Designing a Nanobody Against a Copper-Binding Protein

The target is a copper-binding protein from the Alcaligenaceae, and the chain shown may be just one domain of it. The site lies mostly on beta strands, with a few loop residues, and includes basic, acidic and hydrophobic side chains.

Target sequence: MKKALLGLLLAAGSTVAFGQAVGSGKGEVRRIDTAKSTIAIKHGEIADLGLPAVTLVYDIPANLLSGIKPGDKVSFTAKHENKKYIITEIKK

Starting binder, a nanobody of 123 residues: DVQLVESGGGLVQPGGSLRLSCAASGRTSSIKEMGWFRQAPGKEREFIGAIDLSDGEIYYALSEYGRFTISRDNSKNTLYLQMNSLRPEDTAVYYCAASRTDGFFDPLAYDYWGQGTLVTVSS

A model of the two together, with the target as the first chain:
Amino acid sequence: MKKALLGLLLAAGSTVAFGQAVGSGKGEVRRIDTAKSTIAIKHGEIADLGLPAVTLVYDIPANLLSGIKPGDKVSFTAKHENKKYIITEIKK
Amino acid sequence: DVQLVESGGGLVQPGGSLRLSCAASGRTSSIKEMGWFRQAPGKEREFIGAIDLSDGEIYYALSEYGRFTISRDNSKNTLYLQMNSLRPEDTAVYYCAASRTDGFFDPLAYDYWGQGTLVTVSS
């Protein structure tokens, strides 16, 4: 059914695996807190995560912050797990 | 030298909405960031979101994204928190805070605090 297919396209991605959601986006780094291992990214819509264009604070493993500074344009992958959004990959 | 006064709290049914206001007065030109926090009984203050007044950029805590929206009235130095789809778990004292520097998510980074406004969501 066309309507169901359109809905699947909007929700398509890795959202069904093990009840986790994974999505990728592009954005600009706004703030970094190395002590708390968090990063604020201003990004466009990330449909696979159900996120509109917004600036959100993500958890990020400290080893992924190397060489990243405010103002950088980045591509990133995040997962939604246990009510948290965690960056798993990030690159300039 | 900066005063923050919250209003708009009260009793609301589950699923309801409330709009909180925070009026800033005094030396408001020194404020770089304003934010909303909440504290339920026996819990630590929880960051909800903040606005950087220099560029208008708004940051949200991920756990509350989608139900709560921050906005402000530039002409009145007033920050708003629109809360939708309220749940009993949202029962807390809601605080407005302001910082002369970057506040981030840490309540210890905020220089000024309002008295708080109680929101009760009763089932």
């Amino acid at each position: 059914m066309k309507k169901a297919l359109l809905g699947l396209l909007l929700a398509a991605g890795s959202t069904v695996a093990f009840g986790q959601a994974v999505g990728s986006g592009k954005g600009e780094v706004r703030r970094i807190d190395t002590a708390k291992s968090t990063i604020a990214i201003k990004h466009g819509e990330i449909a696979d995560l159900g996120l509109p264009a917004v600036t959100l604070v993500y958890d990020i493993p400290a080893n992924l912050l190397s060489g990243i500074k405010p103002g950088d344009k980045v591509s990133f992958t995040a997962k939604h797990e246990n009510k948290k959004y965690i960056i798993t990959e990030i690159k300039k | 030298d900066v005063q923050l006064v919250e209003s708009g709290g009260g009793l609301v049914q589950p699923g309801g909405s409330l709009r909180l206001s925070c009026a800033a007065s005094g030396r408001t030109s020194s404020i770089k960031e304003m934010g909303w926090f909440r504290q339920a009984p026996g819990k630590e203050r929880e960051f909800i979101g903040a606005i950087d007044l220099s560029d208008g950029e708004i940051y949200y805590a991920l756990s509350e994204y989608g139900r709560f929206t921050i906005s402000r009235d530039n002409s009145k130095n007033t920050l708003y928190l629109q809360m939708n789809s309220l749940r009993p778990e949202d029962t807390a004292v809601y605080y407005c805070a302001a910082s002369r520097t970057d506040g981030f998510f840490d309540p210890l980074a905020y220089d000024y605090w309002g008295q708080g406004t109680l929101v009760t969501v009763s089932s």

Residues are numbered sequentially along each chain, not by an antibody scheme. All structures and outcomes here are computed rather than measured, so real binding may differ. Each step edits the parent, meaning the best design so far.

Step 1 is G103E, which adds an acidic side chain to CDR3. The starting binder cannot be placed reliably on the target, so Gly103 has no known partners. Under G103E, the predicted affinity does not move appreciably. The placement stays uncertain, and the edit is dropped.

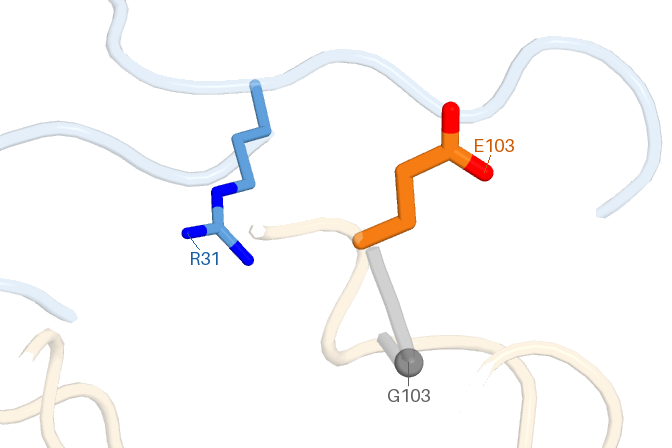
G103E near target Arg31, with the old residue in gray, the new side chain in orange and target residues in blue. In every panel, a dashed line is a polar contact in that particular model; some don't hold up in repeat predictions, and the text doesn't count them.

Step 2, E33D, shortens a CDR1 acid whose contacts are likewise unknown. The binder bearing E33D is predicted to perform like the parent. It still has no dependable pose, and the parent stays.

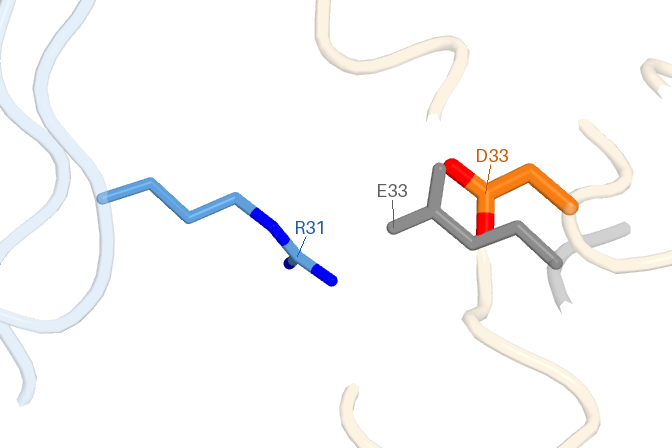
E33D near target Arg31.

Step 3, I58Y, trades a branched CDR2 side chain for an aromatic one. Against the parent, predicted binding is about a tie. No contacts can be assigned to either residue, and Ile58 is retained.

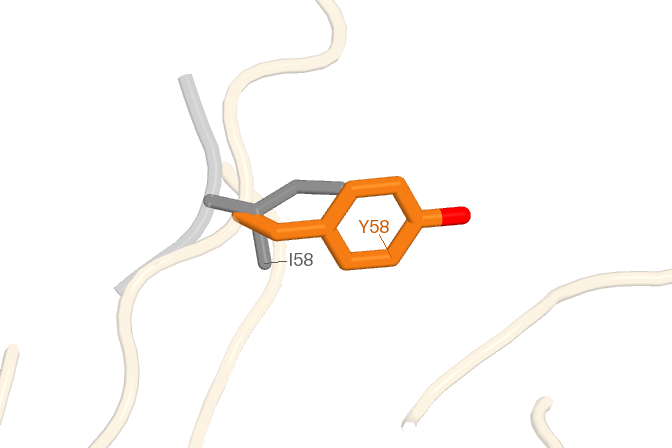
I58Y, with no target residue close enough to draw.

Step 4, E57D, shortens the neighboring acid in CDR2. In the prediction, it appears inconsequential for binding. The docking remains unresolved, and Glu57 stays.

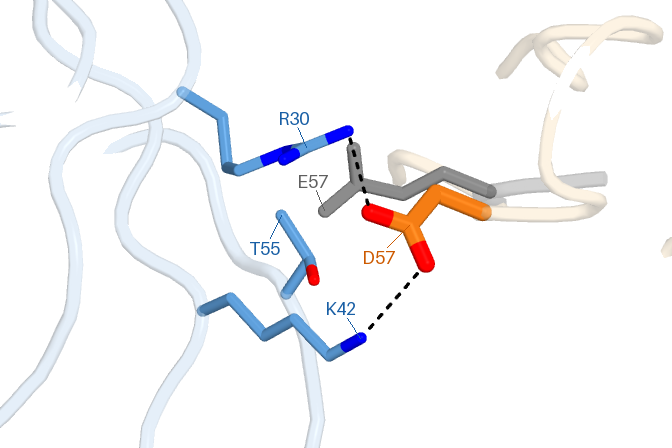
E57D with target Arg30, Lys42 and Thr55.

Step 5, D106E, lengthens a CDR3 acid by one methylene. When it is modeled, the complex is essentially unaffected. The extra reach produces no settled interface, and the edit is set aside.

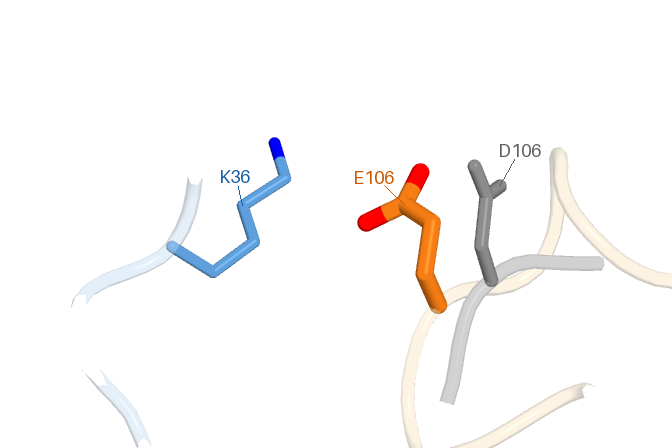
D106E near target Lys36.

Step 6, K32W, replaces a positive charge in CDR1 with a large ring system. The computed affinity holds about level. The binder's position is still in doubt, and the starting design remains the parent.

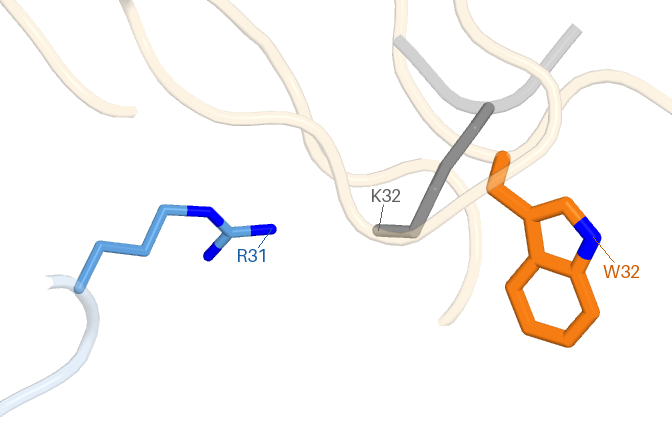
K32W near target Arg31.

Step 7, F104T, puts a small polar residue in place of a CDR3 phenylalanine with no assignable contacts. This binder is predicted to outperform the parent, and it takes over that role. A pose can now be read, in which Thr104 only grazes target Arg31 and Asp33. Such light contact hardly explains the gain, so perhaps the bulky ring is an obstacle to this docking.

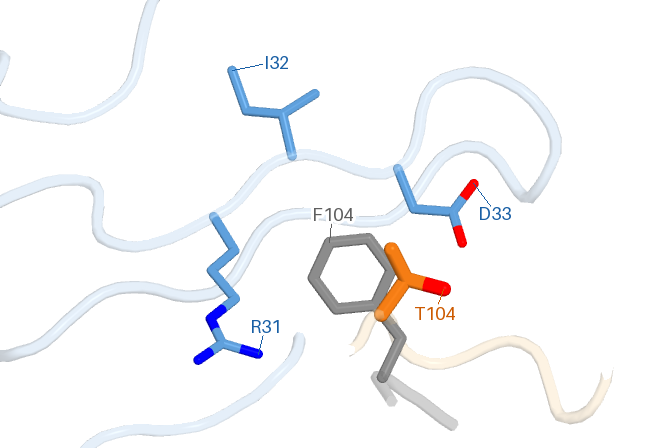
F104T with target Arg31, Ile32 and Asp33.

Step 8 is Y59Q. In the parent, Tyr59 of CDR2 lies against target Arg30, Arg31, Ala40 and Thr55, and hydrogen bonds to Arg31. Predicted binding gives a large advantage to the parent. The variant loses its defined pose, probably because a flexible amide cannot replace a broad ring resting on the nonpolar parts of these side chains.

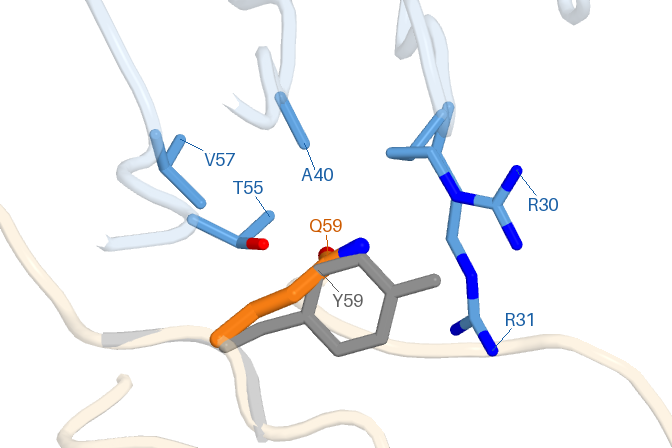
Y59Q laid onto the parent's pose, with target Arg30, Arg31, Ala40, Thr55 and Val57.

Step 9 is E57W. The binder's Glu57 rests against target Arg30, forms a salt bridge with it and hydrogen bonds to target Thr55. E57W appears highly detrimental to predicted binding. No reliable complex remains. Tryptophan removes the charge that complements the arginine and adds bulk, and either could be responsible.

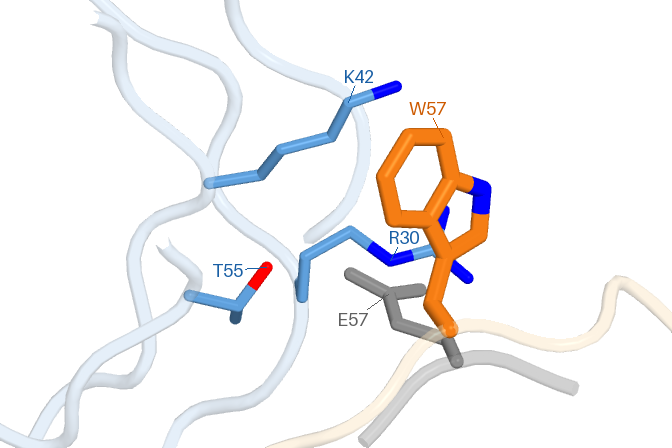
E57W with target Arg30, Lys42 and Thr55.

Step 10, D52Y, changes a CDR2 aspartate that makes a salt bridge with target Arg31. When it is modeled, the complex is destabilized. The binder can no longer be placed with confidence, which suggests that a neutral ring is a poor substitute for the ion pair.

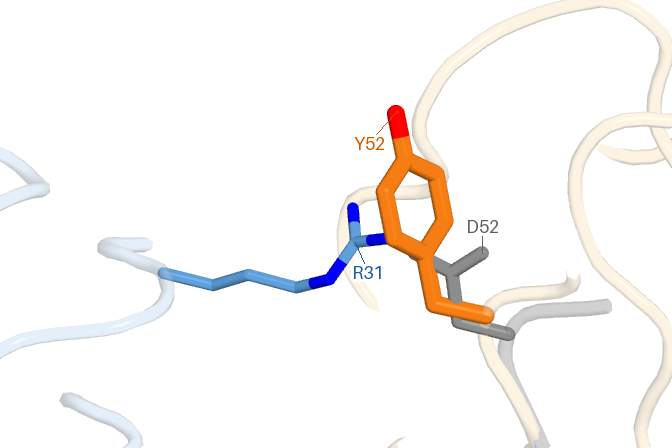
D52Y near target Arg31.

Step 11, I58S, alters a residue that only brushes target Thr55. Under I58S, the predicted affinity moves downward. The pose becomes uncertain, which so faint a contact does not explain. Isoleucine favors an extended backbone and may help hold the binder's Glu57 and Tyr59 in position.

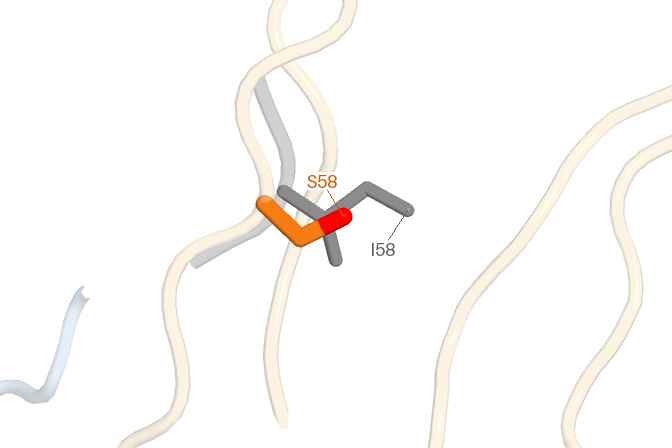
I58S, with no target residue close enough to draw.

Step 12, Y59L, returns to the ring that covers target Arg30, Arg31, Ala40 and Thr55. The binder bearing leucine is predicted to underperform the parent. Its docking is unresolved, although the loss is smaller than with glutamine. Hydrophobic character may recover part of what the ring provides, but leucine lacks its flat face.

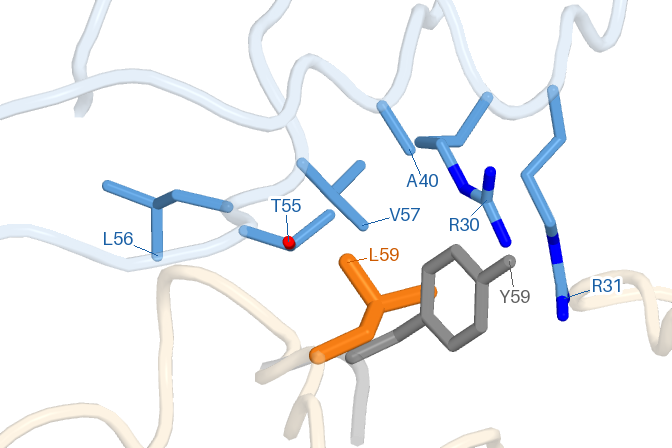
Y59L with target Arg30, Arg31, Ala40, Thr55, Leu56 and Val57.

Step 13 is D102R, made on a parent that still carries only F104T. Asp102 in CDR3 has just marginal contact with target Arg31. In predicted binding, the advantage goes to the variant, and F104T+D102R becomes the parent. Arg102 now lies against target Arg31 despite their like charges, and the binder's Arg87 is no longer close to the positive target Lys83. Arginines can stack through their flat guanidinium groups, so the added packing may outweigh the repulsion, especially with binder acids nearby.

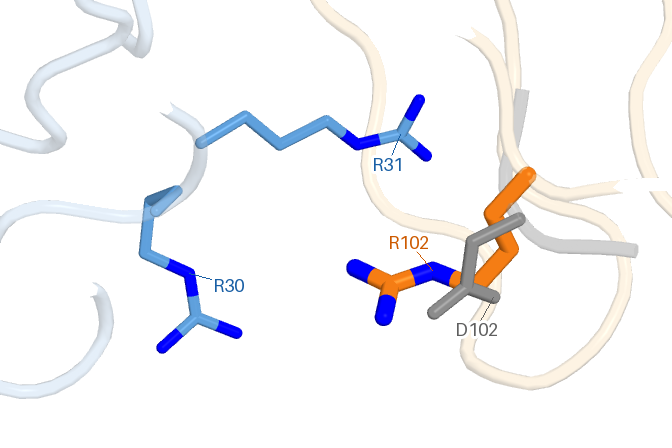
D102R with target Arg30 and Arg31.

Step 14 tries E33D on this parent, where the binder's Glu33 forms a salt bridge with target Arg31. The edit appears beneficial to predicted binding and is carried forward. The binder's Asp33 keeps the same bridge, so the contacts alone do not explain the gain. A shorter side chain may hold the charge in place with less freedom to lose. The same edit is neutral in step 2, which suggests that such fine adjustment needs an established interface.

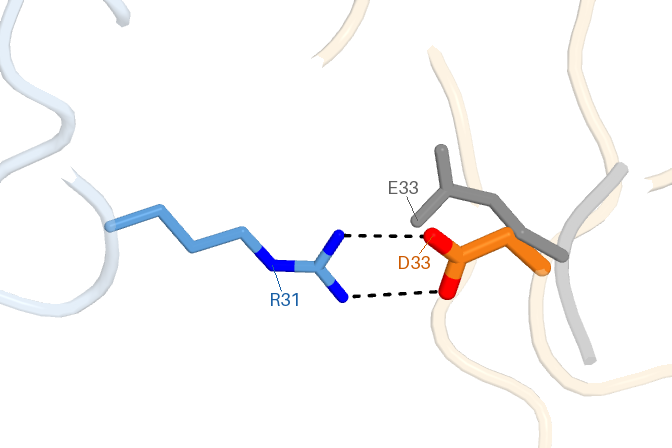
E33D near target Arg31.

Step 15, R102L, puts a neutral side chain where the binder's arginine presses against target Arg31. When it is modeled, the complex is greatly destabilized. Leu102 still touches Arg31, without the repulsion, but framework Leu62 loses its packing against target Leu56, Tyr58 and Tyr85. Arg102 may therefore help set the angle of the whole binder. Removing an apparent charge conflict can cost contacts elsewhere.

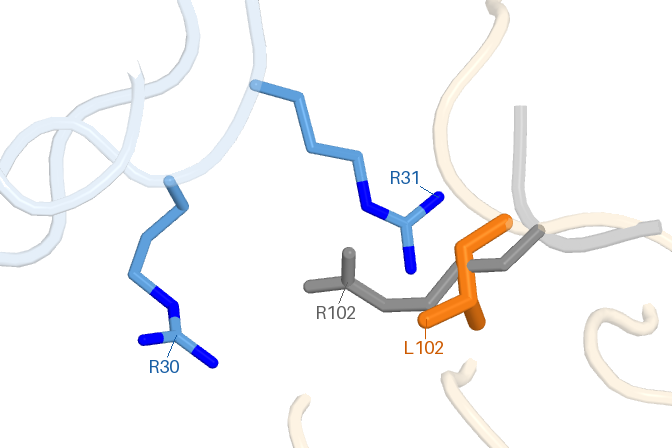
R102L with target Arg30 and Arg31.

Step 16 revisits E57D. The binder's Glu57 now lies against target Arg30 and Thr55, with a salt bridge to the first and a hydrogen bond to the second. Under E57D, the computed affinity falls sharply. Asp57 keeps both polar links but no longer packs against Thr55. Binder Tyr59 also comes away from target Arg30 and Ala40, and binder Asp106 loses its bridge to target Lys36. New contacts, from binder Asp52 to target Arg30 and from binder Phe105 to target Asp33 and Thr38, do not compensate. The binder probably shifts to let the shorter acid reach its partners.

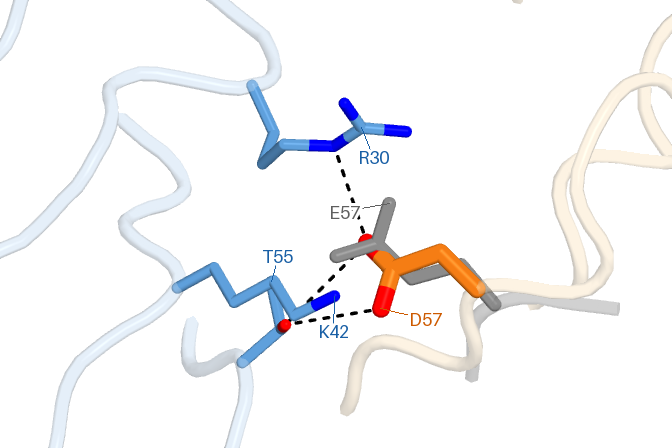
E57D with target Arg30, Lys42 and Thr55.

Step 17, E57Y, replaces the same glutamate, still engaged with target Arg30 and Thr55 in the parent. The binder bearing E57Y is predicted to underperform by a wide margin. It has no trustworthy pose. Taken with tryptophan and aspartate, this implies that the position needs both the charge and the length of glutamate.

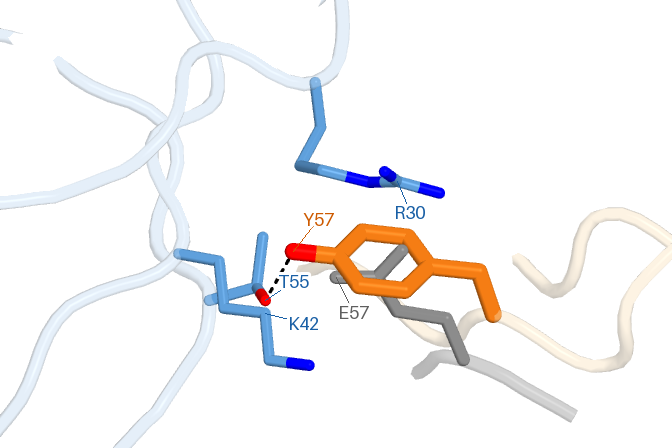
E57Y with target Arg30, Lys42 and Thr55.

Step 18, Y59F, removes the hydroxyl from the ring that contacts target Arg30, Arg31, Ala40 and Thr55. In predicted binding, the advantage goes to the parent. Phe59 keeps those partners, but binder Arg102 loses its packing against target Arg31. Tyr59 shows no hydrogen bond to the target in this parent, so the hydroxyl may act indirectly, by helping to position Arg31.

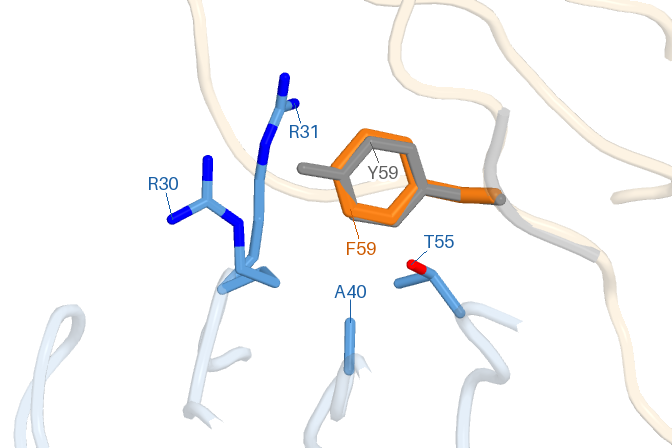
Y59F with target Arg30, Arg31, Ala40 and Thr55.

The best design overall is E33D+D102R+F104T. It is predicted to bind far better than the starting nanobody, and its interface is modeled with confidence.

Final sequence: DVQLVESGGGLVQPGGSLRLSCAASGRTSSIKDMGWFRQAPGKEREFIGAIDLSDGEIYYALSEYGRFTISRDNSKNTLYLQMNSLRPEDTAVYYCAASRTRGTFDPLAYDYWGQGTLVTVSS

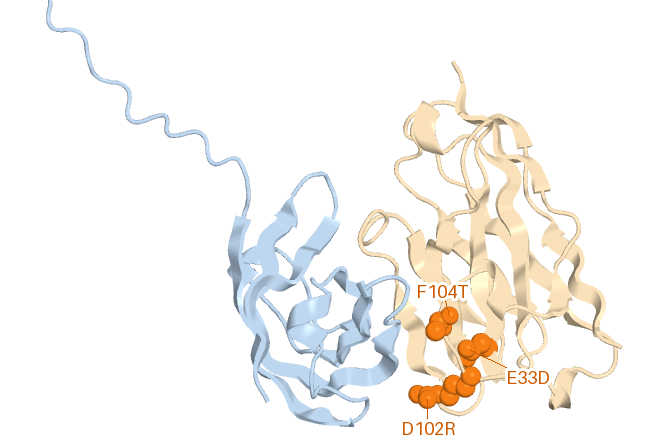
The final complex, with the target in pale blue, the binder in pale orange and the side chains changed by E33D+D102R+F104T as orange spheres.

Against this target, the predictions favor a binder that surrounds target Arg30 and Arg31 with acids and a ring. Binder Asp33 and Asp52 pair with Arg31, while Asp55 and Glu57 pair with Arg30. Length matters as well as charge, with aspartate preferred at binder position 33 and glutamate at 57. Tyrosine at 59 spans both arginines and is favored over glutamine, leucine and even phenylalanine. In CDR3, the predictions prefer arginine at 102, against target Arg31, and the small threonine at 104, against target Asp33.

Other modeled contacts are not tested by edits in this pose. Binder Gly103 and Phe105 also engage target Arg31, and Asp106 pairs with target Lys36. In the framework, Tyr60 makes backbone hydrogen bonds with target Thr55 and Val57, while Leu62 and Tyr65 cover a hydrophobic patch around target Leu56.

The predictions argue against aromatic replacements for the acids at binder positions 52 and 57, serine at 58, leucine at 102 and phenylalanine at 104. They also call for care with conservative edits at 57 and 59, where losing one methylene or one hydroxyl is expected to weaken binding.